Minibinder variants against a RelE/StbE family toxin

The target is a bacterial RelE/StbE family addiction module toxin.

Target sequence: MKIVFSEKAEKQFLKLDHPIQKQIQKFVKRLEQTKNPRETGKMLVGNLLGFWRYRVGDYRLICRIQDKELVIIVVEVGHRRKVYASR

Starting minibinder: MVEILKGMLRDLKNGNFSLKDAMSRAATLINMTSRELKRAAAEGEKISELEDVLSEALLIYADALEALEAQ

Here is the predicted structure of the unmutated complex.
Amino acid sequence: MKIVFSEKAEKQFLKLDHPIQKQIQKFVKRLEQTKNPRETGKMLVGNLLGFWRYRVGDYRLICRIQDKELVIIVVEVGHRRKVYASR
Amino acid sequence: MVEILKGMLRDLKNGNFSLKDAMSRAATLINMTSRELKRAAAEGEKISELEDVLSEALLIYADALEALEAQ
């Protein structure tokens, strides 16, 4: 499947340090070559929306997998956030 | 509609929800924002604020899910 970045995700990607950009690019190339992009990463929300999260170091790629279009859209590139369990 | 969704995002960010509740609320916001984004795009309306809401809700969901998996 082909991987494309949304305008927002591309802007986020371009702000990253070069080593992280290269790390993400390497991951994206591997993901493009995979026959089953859902084999890795994690489904977000419900399966009908097609949102999938992949981990690249301390960064997360939020993607939308569109089977009919044979495309995976990177919609968000973000650093992991700190989320605590309720106390 | 966009103002309602922005309000839901603010409540989610400012609230003291459990991880499960935060994840559930983020999922609701993602579904609602995705539907509104499709409608607004089809009608040629401005979508940048909806895209921001969607992106933030997705990150909150993903972070909550990751934290739950670590327990």
């Amino acid at each position: 499947m082909k991987i494309v970045f949304s305008e927002k995700a591309e802007k986020q990607f371009l702000k990253l340090d070069h080593p992280i950009q290269k790390q993400i690019q390497k991951f994206v190339k591997r993901l493009e070559q995979t026959k089953n992009p859902r084999e890795t990463g994690k489904m977000l929300v419900g399966n009908l929306l097609g949102f999938w999260r992949y981990r690249v170091g301390d960064y997360r790629l939020i993607c939308r997998i569109q089977d009919k279009e044979l495309v995976i859209i990177v919609v968000e590139v973000g650093h992991r956030r700190k989320v605590y369990a309720s106390r | 509609m966009v103002e309602i969704l922005k309000g839901m995002l603010r409540d989610l960010k400012n609230g003291n929800f459990s991880l499960k509740d935060a994840m559930s609320r983020a999922a609701t916001l993602i579904n609602m924002t995705s539907r509104e984004l499709k409608r607004a795009a089809a009608e040629g309306e401005k979508i940048s604020e909806l895209e921001d809401v969607l992106s933030e809700a997705l990150l909150i969901y993903a972070d909550a899910l990751e934290a739950l998996e670590a327990q």

All structures and binding outcomes here are computed predictions, and none comes from an assay.

The first mutant has serine in place of the binder's Leu59, which lies in helix 3 against the target's Glu76 and Arg81. Its predicted association with the target is favored over that of the starting design, and it becomes the incumbent. Ser59 hydrogen-bonds to target Arg60, which also gains a salt bridge from binder Asp63. Binder Asp52 picks up a backbone hydrogen bond to target Lys8, while binder Ser55 loses its hydrogen bonds. A polar residue probably suits these charged surroundings better than leucine.

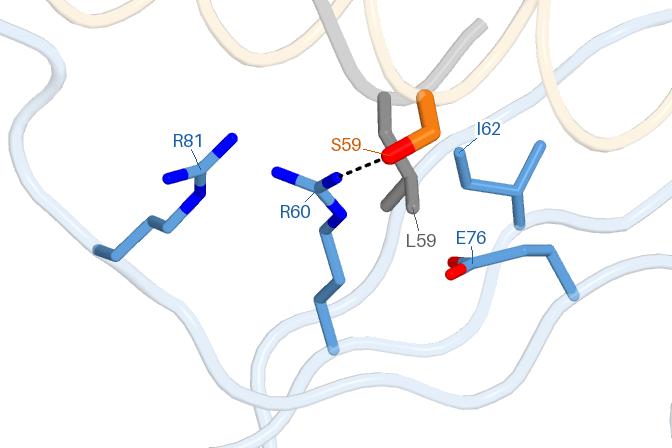
Serine in place of Leu59, with the old side chain gray, the new one orange, and target Arg60, Ile62, Glu76 and Arg81 blue. Each close-up shows one of several predicted models, with close polar atoms joined by dashes; the discussion ignores those that don't recur across predictions.

Next, phenylalanine replaces Leu58, which rests on target Phe51 and Ile62, and tyrosine replaces Asp63, the partner of target Arg60. Relative to the incumbent, the pair makes a far poorer predicted binder. No reliable bound arrangement emerges, so crowding at position 58 and loss of the salt bridge are both only possibilities.

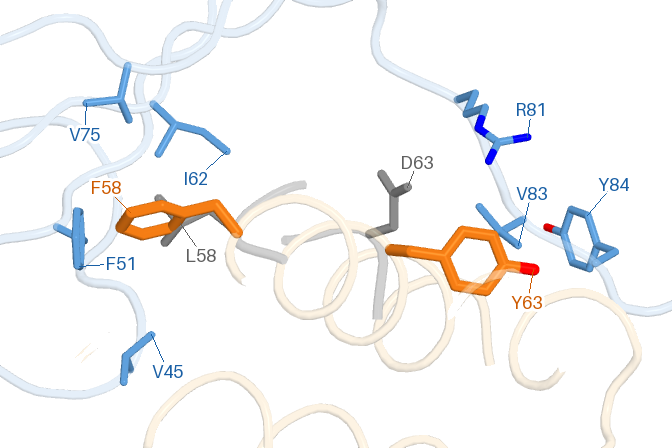
Phenylalanine in place of Leu58 and tyrosine in place of Asp63, laid onto the incumbent's pose near target Val45, Phe51, Ile62 and Arg81.

Glutamate takes the place of Ile30, a helix 2 residue touching target Val45 and Phe51. Modelled binding is greatly diminished, and the binder cannot be placed with confidence. The likely cost is a charge set against a nonpolar patch.

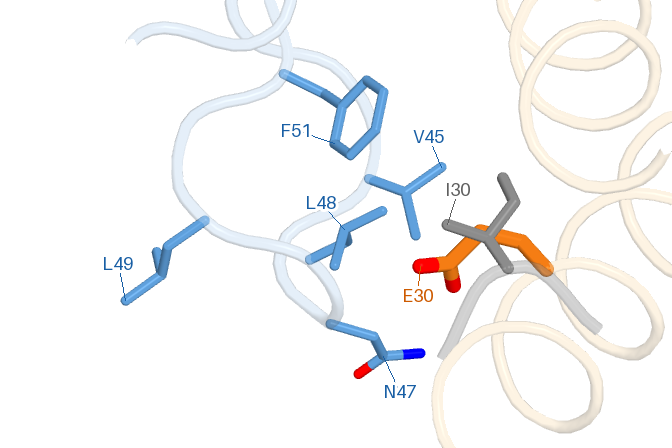
Glutamate in place of Ile30, near target Val45, Leu49 and Phe51.

Glycine in place of Asp52, whose backbone bonds to target Lys8, comes with glutamate in place of Ala62, which grazes target Leu44, Arg60 and Ile62. For this mutant, computed association is disfavored relative to the incumbent. Glu62 forms a salt bridge with target Arg53, but Gly52 hardly reaches Lys8, and binder Ser59 loses its backbone bond to Arg60. Glycine may loosen the helix, or glutamate may be too large for its site.

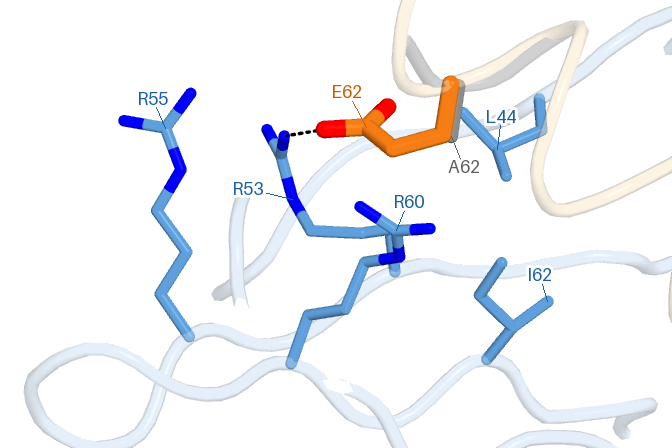
Glutamate in place of Ala62, among target Leu44, Arg53, Arg60 and Ile62.

Glutamine replaces Tyr61, which covers target Leu44 and Val45 and hydrogen-bonds to the Val45 backbone. The mutation is predicted to make a much poorer binder than the incumbent. Gln61 bonds to the backbone of both residues but no longer lies against Val45, and binder Asp52 and Ser59 each lose a hydrogen bond. New polar contacts apparently cannot replace the aromatic ring's packing.

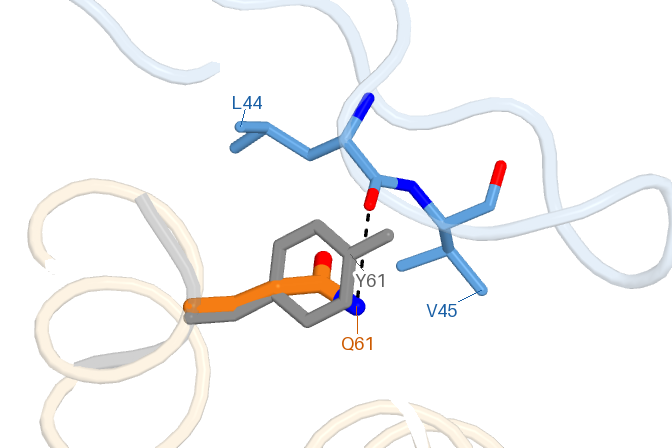
Glutamine in place of Tyr61, beside target Leu44 and Val45.

Another mutant has methionine in place of Ala62, the small residue at the edge of target Leu44, Arg60 and Ile62. Predicted binding is sharply diminished. Met62 presses against all three and target Arg53, while binder Asp52 loses its bond to target Lys8 and binder Leu65 leaves target Lys42. Together with the glutamate mutant, this suggests that bulk here keeps the helix from seating properly.

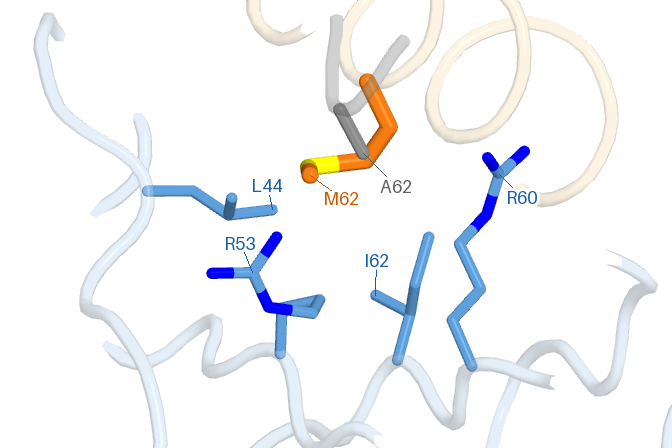
Methionine in place of Ala62, among target Leu44, Arg53, Arg60 and Ile62.

Threonine in place of Ser34, which skims target Leu49 and Phe51 from helix 2, is paired with glutamine in place of Leu65, which leans on target Lys42. Modelled association is favored over the incumbent, and both mutations are carried forward. Thr34 remains peripheral. Gln65 keeps the Lys42 contact and hydrogen-bonds to target Arg53 and the Met43 backbone. Binder Glu69 gains a salt bridge to Arg53, although binder Glu66 loses one to target Arg55. This polar network is a plausible cause, but neither mutation is tested alone.

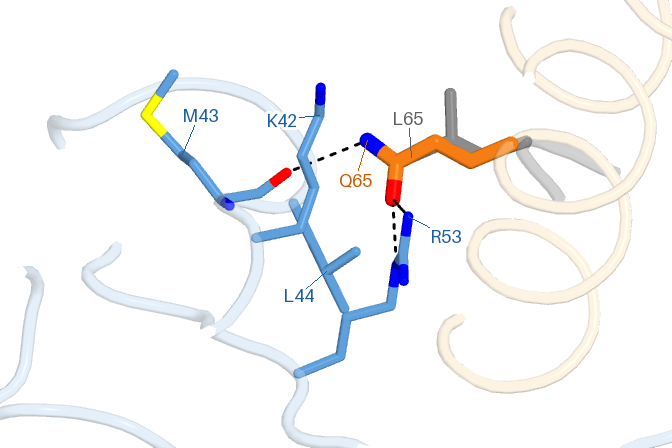
Glutamine in place of Leu65, near target Lys42, Met43, Leu44 and Arg53.

Valine replaces Glu66, which forms salt bridges with target Arg53, Arg60 and Arg80. Relative to the incumbent, this gives a poorer predicted binder. Val66 still touches Arg53 but offers the arginine cluster no countercharge, which probably explains the decline.

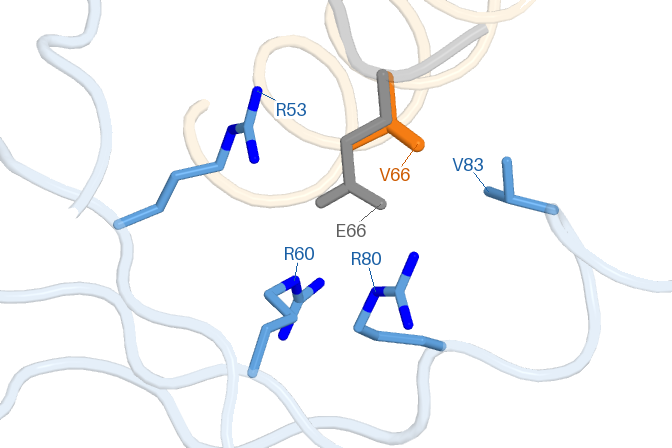
Valine in place of Glu66, facing target Arg53, Arg60 and Arg80.

Near the end of helix 3, glutamine takes the place of Glu69, which pairs with target Lys42 and Arg53. Computed binding is diminished. Gln69 hydrogen-bonds to Lys42, but the salt bridges disappear, as does the bond from binder Gln65 to Arg53. Because the two side chains are similar in size, the charge appears to be what matters.

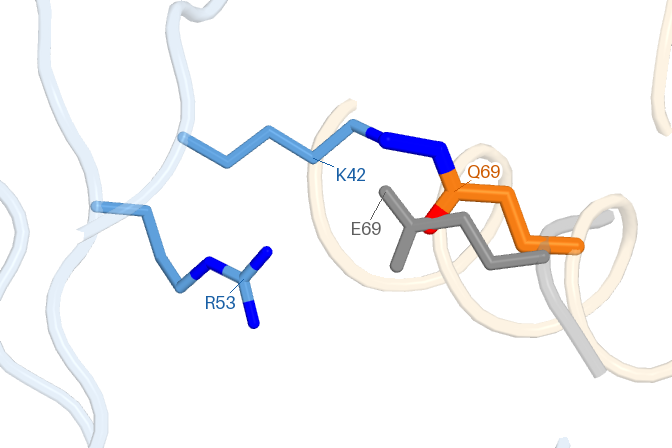
Glutamine in place of Glu69, beside target Lys42 and Arg53.

Arginine replaces Ser59, the hydrogen-bonding partner of target Arg60. Predicted association is on par with the incumbent, which keeps its serine. Arg59 only brushes target Arg60, Ile62 and Glu76, and binder Asp63 loses a salt bridge to target Arg81. The earlier gain at this position may therefore owe more to removing leucine than to serine's particular bonds.

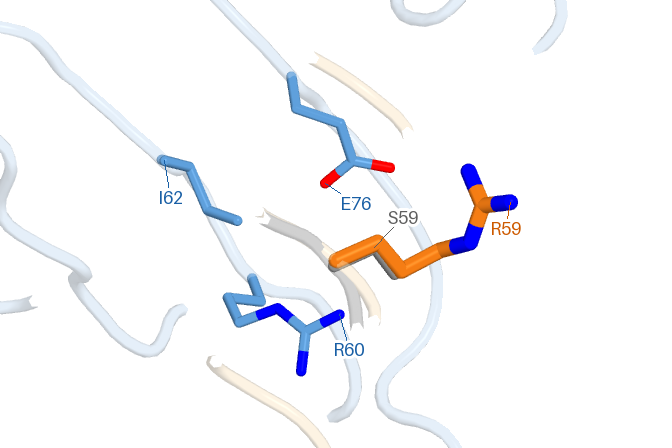
Arginine in place of Ser59, near target Arg60, Ile62 and Glu76.

Leucine is tried in place of Tyr61, the ring over target Leu44 and Val45. The mutant is expected to be a poorer binder than the incumbent. Leu61 retains Leu44 but gives up both the packing and the backbone bond at Val45, and binder Ile30 also loses touch with Val45. Neither leucine nor glutamine seems able to do both of tyrosine's jobs.

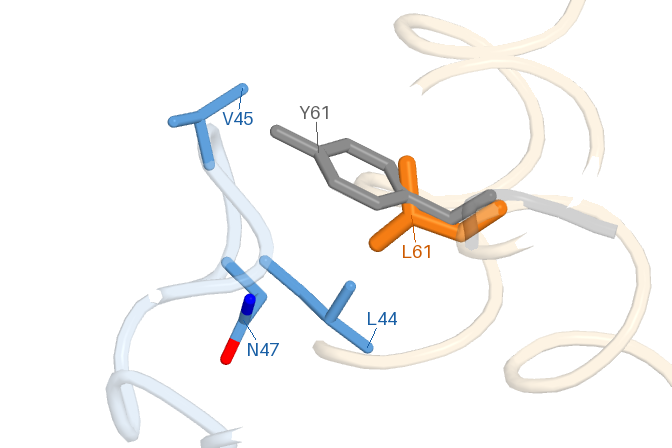
Leucine in place of Tyr61, beside target Leu44, Val45 and Asn47.

In helix 2, tyrosine replaces Asn31, which lightly touches target Val45 and Leu49. Modelled binding is essentially preserved, and the incumbent stands. Tyr31 makes only glancing contact with Leu49, so the ring probably adds little to the interface.

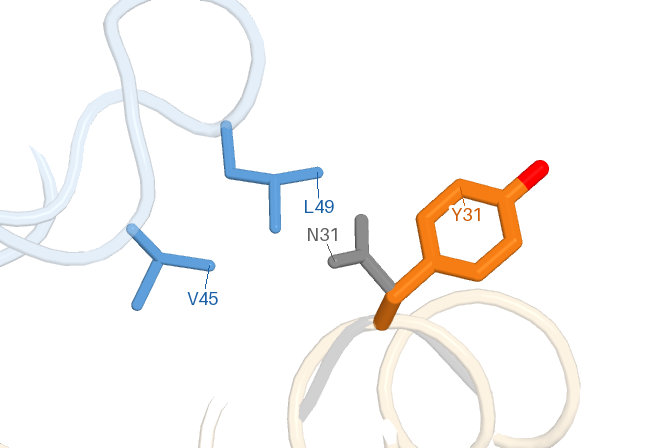
Tyrosine in place of Asn31, near target Val45 and Leu49.

Tryptophan takes the place of Ala67, which sits against target Tyr84. For this mutant, computed association is about level with the incumbent, and alanine stays. Trp67 merely grazes target Val83, suggesting that its large ring finds no pocket.

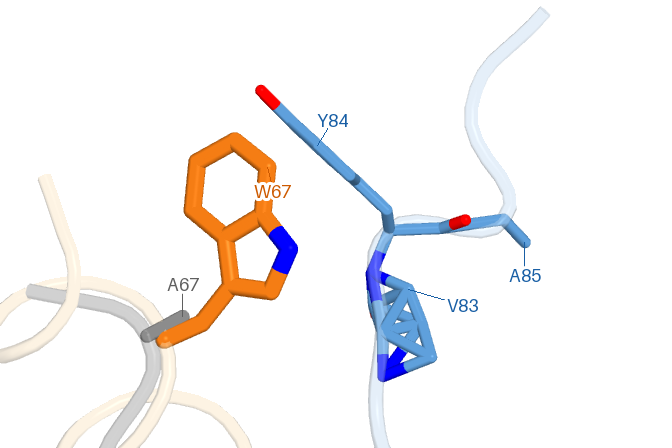
Tryptophan in place of Ala67, near target Val83, Tyr84 and Ala85.

Glutamate replaces Ser55, which lies against target Lys8. Relative to the incumbent, the mutation makes a better predicted binder, and it is kept. Glu55 forms a salt bridge with Lys8 and rests on target Val74. The pose shifts: binder Asp63 trades target Arg81 for Lys82, binder Glu66 leaves target Arg80 and bonds to the His79 backbone, and binder Ala67 meets His79. The new charge pair and the reseating may both contribute.

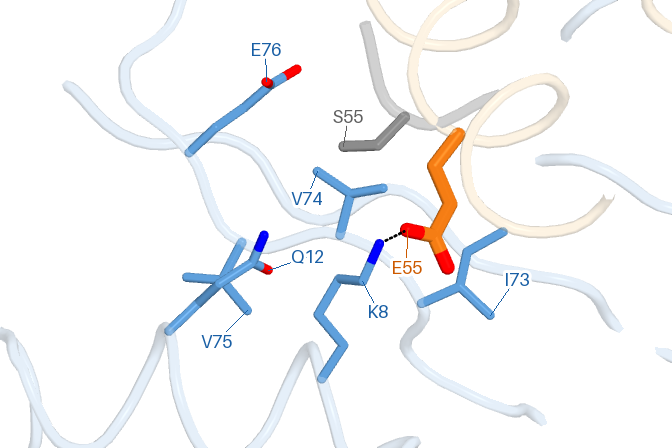
Glutamate in place of Ser55, near target Lys8, Val74 and Glu76.

Arginine in place of Leu58, the contact for target Phe51 and Ile62, is combined with valine in place of Ala67, now against target His79. Predicted binding is severely diminished, with no dependable model of the complex. A charge on the hydrophobic patch is a likely cause, though valine's share cannot be separated.

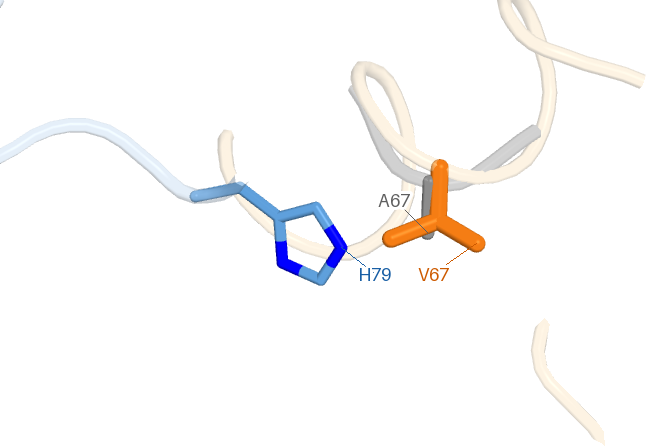
Valine in place of Ala67, laid onto the incumbent's pose beside target His79.

Tyrosine again replaces Asn31, at the fringe of target Val45 and Leu49, while glutamine replaces Leu58 over target Phe51 and Ile62. Modelled association is strongly disfavored relative to the incumbent, and the binder's placement is uncertain. Since Tyr31 alone is neutral in an earlier background, the loss of leucine's nonpolar packing is the more probable cause.

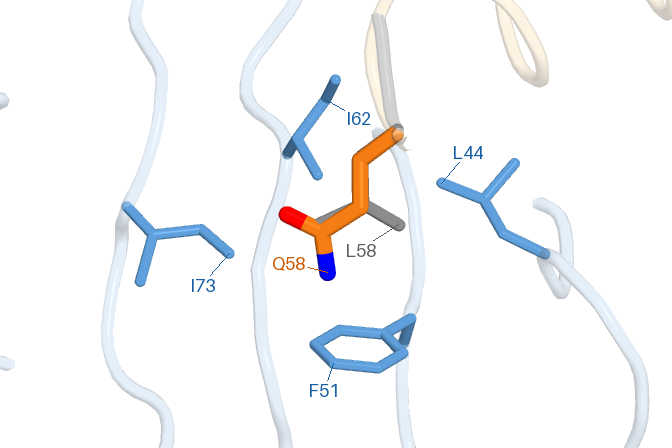
Glutamine in place of Leu58, laid onto the incumbent's pose among target Leu44, Phe51, Ile62 and Ile73.

The best design overall carries threonine in place of Ser34, glutamate in place of Ser55, serine in place of Leu59 and glutamine in place of Leu65. It is predicted to bind far better than the starting design, and its interface is modelled with confidence.

Final sequence: MVEILKGMLRDLKNGNFSLKDAMSRAATLINMTTRELKRAAAEGEKISELEDVLEEALSIYADAQEALEAQ

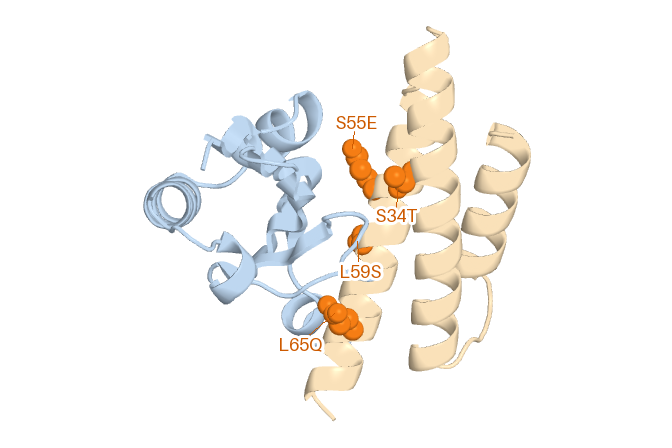
The final complex, with the target pale blue, the binder pale orange, and the side chains that differ from the start as orange spheres.

The predictions favor a binder that lays helix 3 across the target, with a hydrophobic center and acidic flanks. At the center, binder Leu54 and Leu58, joined by Ile30 from helix 2, gather around target Phe51, with Leu58 also reaching target Ile62. Binder position 61 does best as tyrosine, which both covers target Leu44 and Val45 and bonds to the backbone.

On the flanks, the models favor glutamate at binder position 55 for target Lys8, and at positions 66 and 69 for the basic patch around target Arg53. Binder Asp52 and Asp63 add salt bridges, though neither is varied alone. A polar residue suits position 59, alanine suits position 62, and Gln65, introduced together with Thr34, adds hydrogen bonds.

The changes to avoid, on these predictions, are charged or polar residues at binder positions 30 and 58, long side chains at 62, and removal of Tyr61 or the acids at 66 and 69. Large aromatic residues at the peripheral positions 31 and 67 are tolerated but bring no predicted gain.